Researcher: The target is pyridoxamine 5'-phosphate oxidase from the TACK group, or possibly one domain of it: MKIDNLKSSLAKETEIELVVTGRKSRKLIPRPVWFVLKGTELLLLPVTGTNSQWYKNILQDPRVKIKSKGQSITGKLHPIAGKKEVGEVIRLFEEKYGPRDIKRYYPNPNVAASLPLD

The starting binder is an 89-residue minibinder: MEELIRKASKMSIEELEKLFEELEREDKKLAEKFIKEVVKYRYKNNKKKSMPTIADEVLKAVEKSPKLKGHMKEVFEFLVEIREKEWEE

In silico complex, binder last:
């Protein structure tokens, strides 16, 4: 799977499947999420910020799998907690999904996360 | 009550508004519980859609109803509870 093909496929998608490891259960937990692709970075926002279950899970085990349309990629999901950097992720989400929806669906956007695709 | 919730899960937004209004006259807390149970029934096991996508579908439907749109915040908070809090740790 070439990175350019993955980027082109993801550019058409509203959602991806994020697979994290449960911090208590130790099970692989798949869940669909919204995302933004910025260059070779896949950017995520947890709906409840630092209180989101998948955010808490990646703090303990950052290894994740991203699945979309029969394709998958593994990597380490990196927390973003700097106010300026989180603000940029929010702006990119607003660009893709609309500012009203982002404000409504992400009421406390105090962190984000980044997955380098390469 | 389970049968009513199942029937309501297939209703249009207009039909739900009418039913909610009837229930609210009788018991406001029951009406609020009922709408949450309908939302839960529709979305509790939907592993294919993210919470924001579900919220988008549900809240846009609720927003069209003059009677139901006043409950949008409560509906969203409940969706977050059943999809984020109850989802695996």
């Amino acid at each position: 799977m070439k990175i350019d093909n993955l980027k082109s496929s993801l550019a058409k998608e509203t959602e991806i499947e994020l697979v994290v490891t449960g911090r208590k259960s130790r099970k692989l937990i798949p869940r669909p999420v919204w995302f933004v692709l910025k260059g070779t970075e896949l950017l995520l926002l947890p709906v409840t910020g630092t209180n989101s279950q998948w955010y808490k899970n990646i703090l303990q085990d950052p290894r994740v799998k991203i699945k979309s349309k029969g394709q998958s990629i593994t990597g380490k999901l990196h927390p973003i907690a700097g106010k300026k950097e989180v603000g940029e992720v929010i702006r990119l989400f607003e660009e893709k999904y609309g500012p009203r929806d982002i404000k409504r669906y992400y009421p406390n956007p105090n962190v984000a996360a980044s997955l380098p695709l390469d | 009550m389970e049968e009513l919730i199942r029937k309501a899960s297939k209703m249009s937004i207009e039909e739900l508004e009418k039913l909610f209004e009837e229930l609210e006259r009788e018991d406001k807390k029951l009406a609020e519980k009922f709408i949450k149970e309908v939302v839960k029934y529709r979305y509790k096991n939907n592993k294919k859609k993210s919470m924001p996508t579900i919220a988008d579908e549900v809240l846009k439907a609720v927003e069209k109803s003059p009677k139901l749109k006043g409950h949008m915040k409560e509906v969203f908070e409940f969706l977050v509870e059943i999809r984020e809090k109850e989802w695996e740790e």

What does the site look like?

Modeller: The target offers a strand surface around Arg31, Pro32 and Val33, loop residues including Glu15, Trp34 and Val47, and a helix carrying Arg100, Asp101, Arg104 and Tyr105. The binder meets it mainly through helices 4 and 5 and nearby loops. Every structure and outcome here is computed, with no experiment behind it.

Researcher: What does K18R/R83M do?

Modeller: The prediction is essentially unchanged, so the parent sequence stays. Binder position 18, in helix 2, makes no lasting target contact as lysine or arginine. Arg83, in helix 5, only grazes the target's Arg31, and methionine loses that touch.

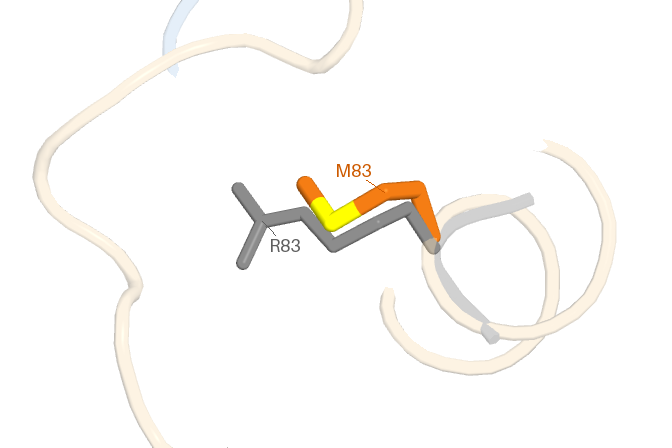
R83M, with no target residue near enough to draw; close-ups show old side chains in gray, new ones in orange and target residues in blue. Here and below, any dashes link polar atoms that lie close in one sampled model; the description keeps to bonds found in a majority of the models.

Researcher: And S50W?

Modeller: A large predicted loss. The binder's Ser50, in the loop before helix 4, hydrogen-bonds to target Glu15 and nestles against Pro32 and Val33. The mutant cannot be placed reliably, probably because tryptophan lacks the hydroxyl and needs far more room.

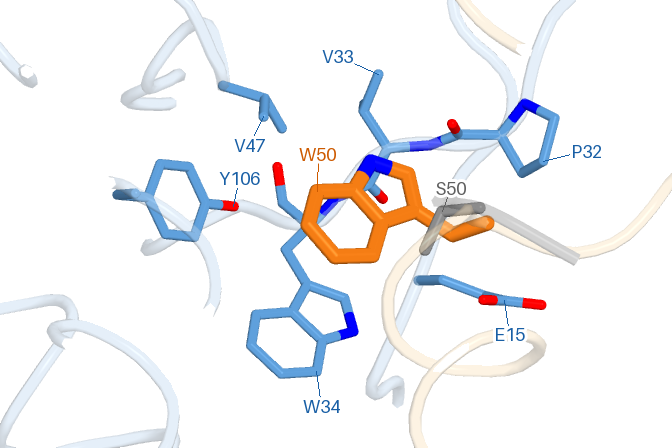
S50W beside target Glu15, Pro32, Val33 and Trp34.

Researcher: What about S50L/E89Q?

Modeller: Again the predicted loss is large, and the binding mode is uncertain. Leucine cannot supply the serine's side-chain hydrogen bond. Glutamine removes the charge that pairs the binder's terminal Glu89 with target Arg23 and Lys24. Either swap could contribute.

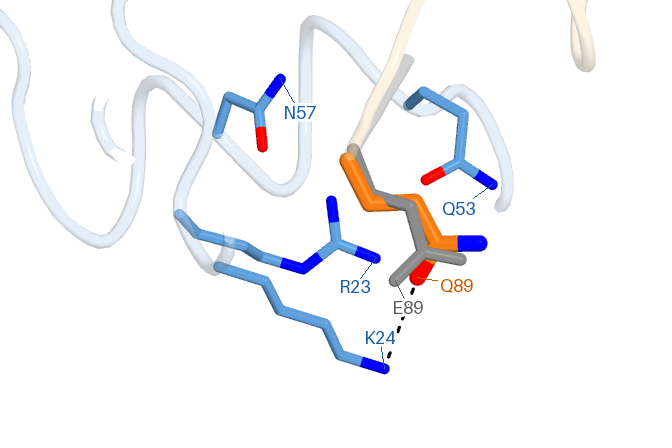
E89Q with target Arg23, Lys24, Gln53 and Asn57.

Researcher: How does P52L/E63D fare?

Modeller: It gives a predicted loss, with no dependable placement. In binder helix 4, Pro52 rests against target Trp34, Val47 and Tyr105, while Glu63 forms salt bridges with Arg100 and Arg104. Leucine may fit less neatly, or the shorter aspartate may struggle to reach.

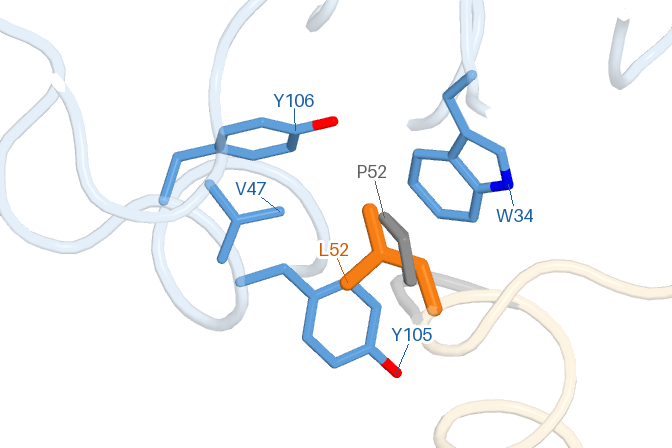
P52L among target Trp34, Val47, Tyr105 and Tyr106.

Researcher: What happens with M72I?

Modeller: That is a predicted loss too. Met72, in binder helix 5, only brushes target Arg104, so its contacts hardly explain why the mutant's position becomes uncertain.

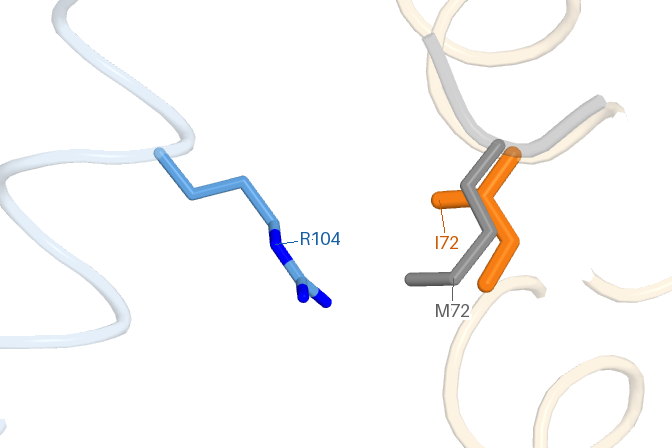
M72I near target Arg104.

Researcher: And S50L/E88N?

Modeller: The predicted loss is large, leaving no trustworthy arrangement. Glu88, ending binder helix 5, only skims target Ile29 and Gln53. Losing Ser50 is the likelier cause, since each mutant replacing it fares this badly, although leucine never appears alone.

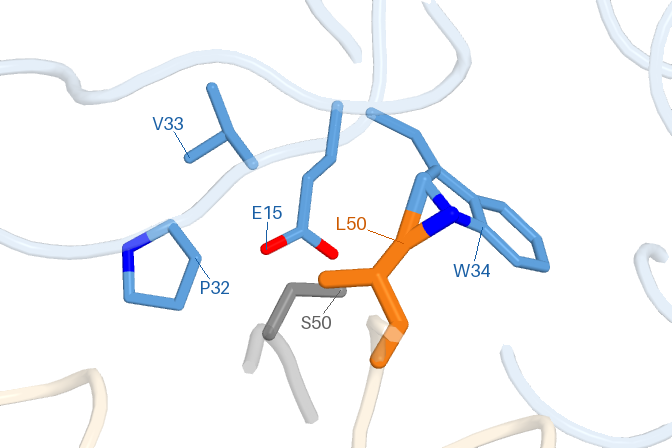
S50L beside target Glu15, Pro32, Val33 and Trp34.

Researcher: What comes of D56N/F76Y?

Modeller: A predicted gain, and this becomes the parent sequence. Asp56, in binder helix 4, sits close to the target's like-charged Asp101. Neutral asparagine hydrogen-bonds to it instead, while still bonding to and leaning on Tyr105. In helix 5, Tyr76 keeps phenylalanine's contact with Tyr105 and adds a hydrogen bond to its backbone. Both swaps plausibly help, even though binder Lys60 loses its salt bridge to Asp101.

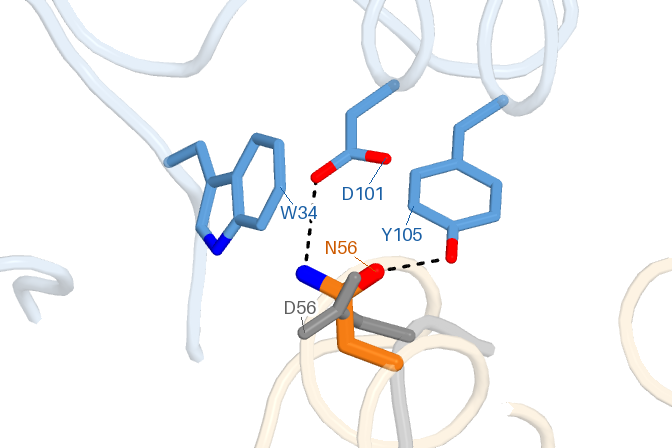
D56N with target Trp34, Asp101 and Tyr105.

Researcher: Where does E84D/E88N lead?

Modeller: To a large predicted loss. In the new parent sequence, Glu84 of helix 5 hydrogen-bonds to the backbone of target Gln53, and Glu88 pairs with Arg23 and Lys24. The mutant has no reliable placement; shortening both side chains and removing a charge may break these links.

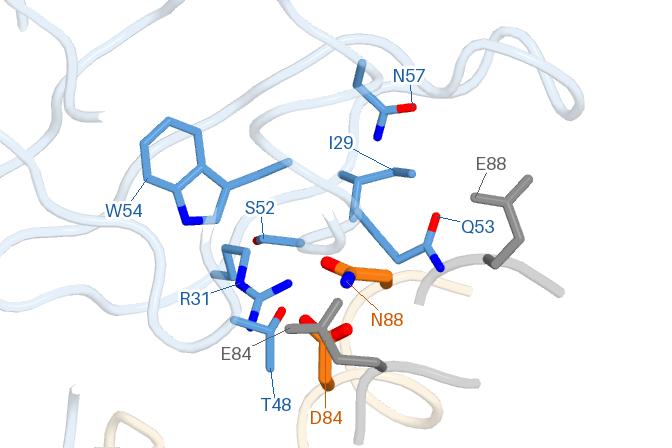
E84D/E88N laid onto the earlier design's pose, with target residues including Arg31, Thr48 and Gln53.

Researcher: What about N56P/E88T?

Modeller: Another large predicted loss, with the binding mode unresolved. Proline lacks the amide that Asn56 presents to target Asp101 and Tyr105, and it may distort helix 4. Threonine also gives up Glu88's charge, so the cause cannot be assigned.

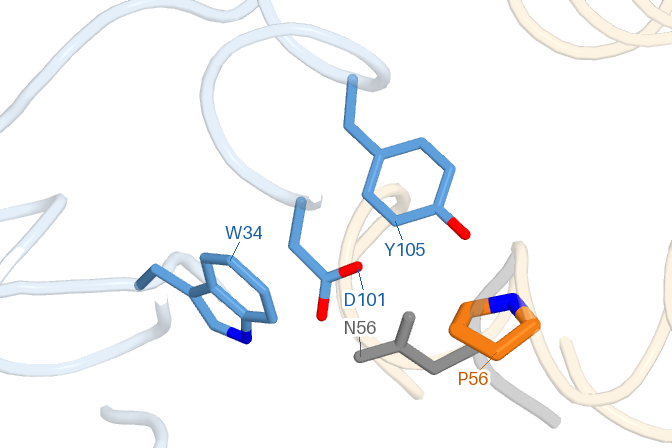
N56P with target Trp34, Asp101 and Tyr105.

Researcher: And A55S/N56F?

Modeller: This pair brings a large predicted loss and no convincing complex. Binder Ala55, in helix 4, lies against target Tyr105, where a polar serine may be less welcome. Phenylalanine adds bulk and cannot make Asn56's side-chain hydrogen bonds.

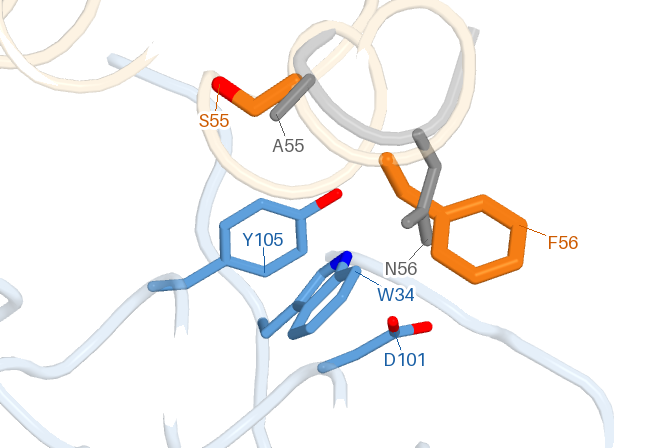
A55S/N56F near target Trp34, Asp101 and Tyr105.

Researcher: What does R83D do?

Modeller: It yields a predicted gain and is carried forward. Binder Arg83 merely grazes target Arg31 and Pro32, whereas aspartate forms a salt bridge with Arg31. Binder Tyr43 and the backbone of Lys47 also gain hydrogen bonds to that arginine. The earlier methionine mutant was neutral, which suggests that supplying a negative charge matters more than removing a positive one.

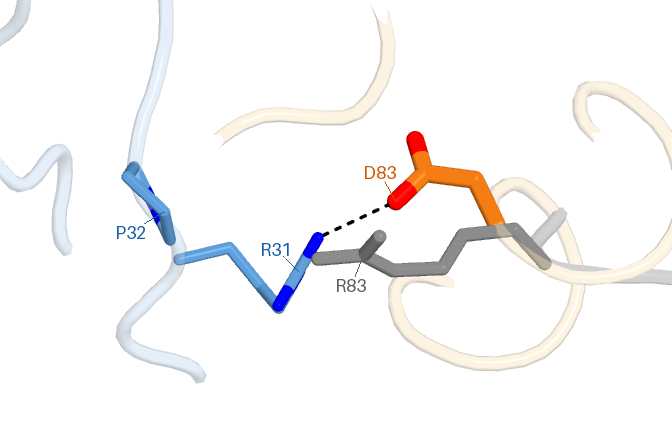
R83D beside target Arg31 and Pro32.

Researcher: How about P52N/A55P?

Modeller: The predicted loss is large. Binder Asn52 keeps proline's contact with target Trp34 and touches Tyr105, but Pro55 scarcely reaches the Tyr105 ring that alanine lay against. Asn56 also loses its bond to Asp101. Moving proline deeper into helix 4 may disturb it, though neither swap is isolated.

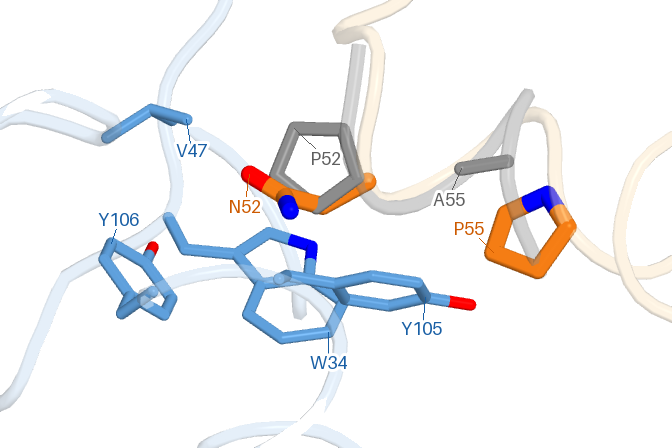
P52N/A55P among target Trp34, Val47, Tyr105 and Tyr106.

Researcher: And Y43E/N56K?

Modeller: A predicted loss. Glu43, in binder helix 3, replaces tyrosine's hydrogen bond to target Arg31 with a salt bridge. Lys56 likewise pairs with Asp101, but gives up the side-chain hydrogen bond to Tyr105, and Lys47's backbone bond to Arg31 disappears. New charge pairs apparently need not outweigh well-placed hydrogen bonds.

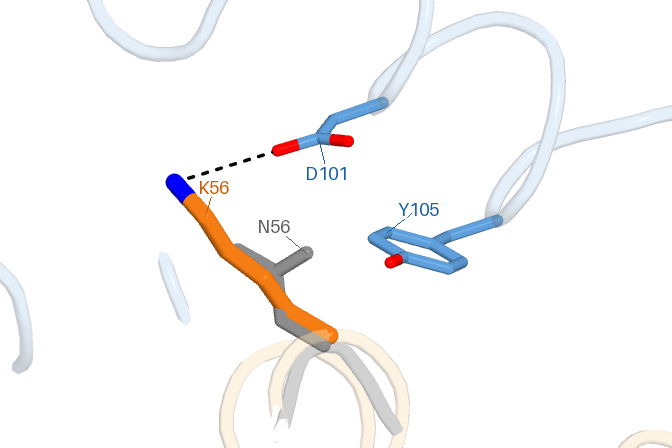
N56K with target Asp101 and Tyr105.

Researcher: What is the effect of E63P?

Modeller: It causes a large predicted loss. Binder Glu63 pairs with target Arg100 in this parent sequence, while proline makes no lasting contact. Proline also lacks the backbone hydrogen a helix needs, so both charge and shape may suffer.

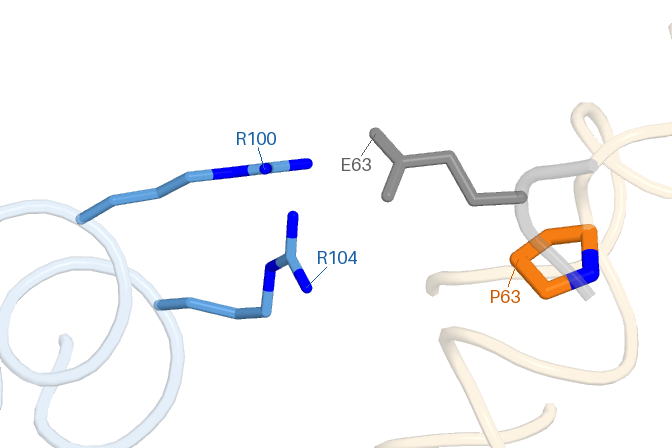
E63P near target Arg100 and Arg104.

Researcher: And K28L/S65V?

Modeller: This mutant shows a predicted gain and becomes the parent sequence. Neither position, in binder helix 3 and the loop after helix 4, holds a target contact before or after. Elsewhere, binder Tyr43 settles against Arg31 and Ser50 against Glu15, while backbone bonds to both target residues vanish. The contacts do not explain the gain.

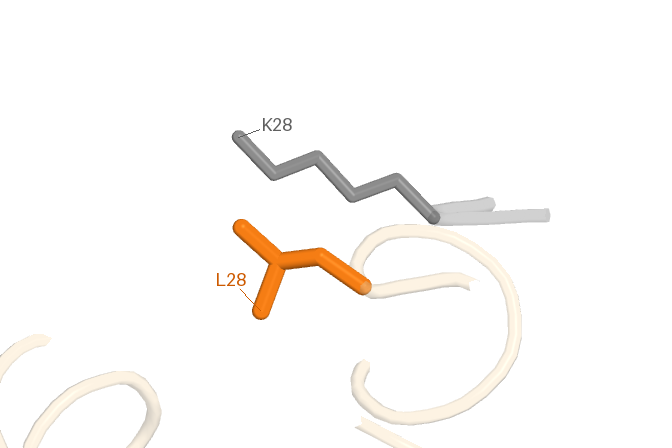
K28L, with the old binder laid onto the new pose and no target residue near enough to draw.

Researcher: What about A55V?

Modeller: A large predicted loss. Valine still touches target Tyr105, as alanine does, but binder Lys60 loses the salt bridge to Asp101 that it had regained. The branched side chain may crowd the ring or suit the helix poorly.

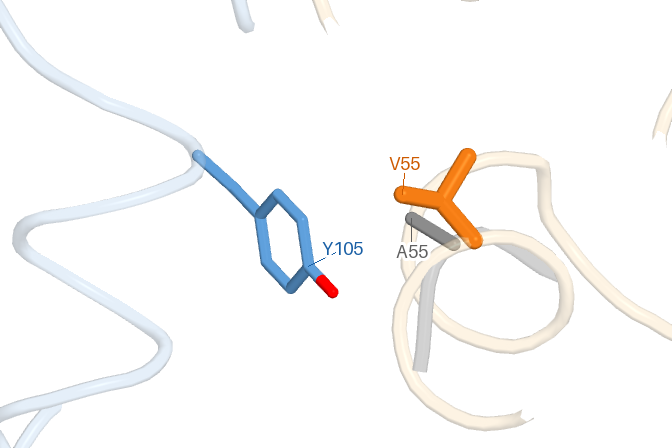
A55V beside target Tyr105.

Researcher: Which design is best overall?

Modeller: The one carrying K28L/D56N/S65V/F76Y/R83D, a large predicted gain over the start with a confidently modelled interface: MEELIRKASKMSIEELEKLFEELEREDLKLAEKFIKEVVKYRYKNNKKKSMPTIANEVLKAVEKVPKLKGHMKEVYEFLVEIDEKEWEE

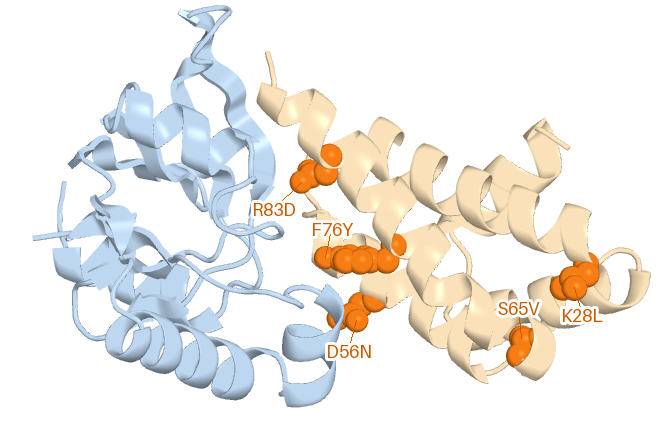
The whole final complex, with the target pale blue, the binder pale orange and side chains that differ from the start as orange spheres.

Researcher: So what does this target want from a binder?

Modeller: The predictions favor small side chains at the heart of the interface: binder Ser50 bonding to target Glu15 and Trp34, supported by Thr53, with Pro52 against Trp34 and Ala55 against Tyr105. They favor hydrogen-bonding partners around target Asp101 and Tyr105, supplied together by Asn56 and Tyr76, and a glutamate at 63 facing Arg100 and Arg104.

Near target Arg31, they favor keeping binder Tyr43 and placing aspartate at 83, although its salt bridge does not persist in the final model. Binder Trp87 covers the hydrophobic patch around target Leu18, Val20 and Ile29, but no swap tests it. Glu84 and Glu88, both against Gln53, look worth keeping, as does Met72.

The predictions discourage bulk at 50 or 55, new prolines within helix 4, and assuming that an extra salt bridge must be an improvement.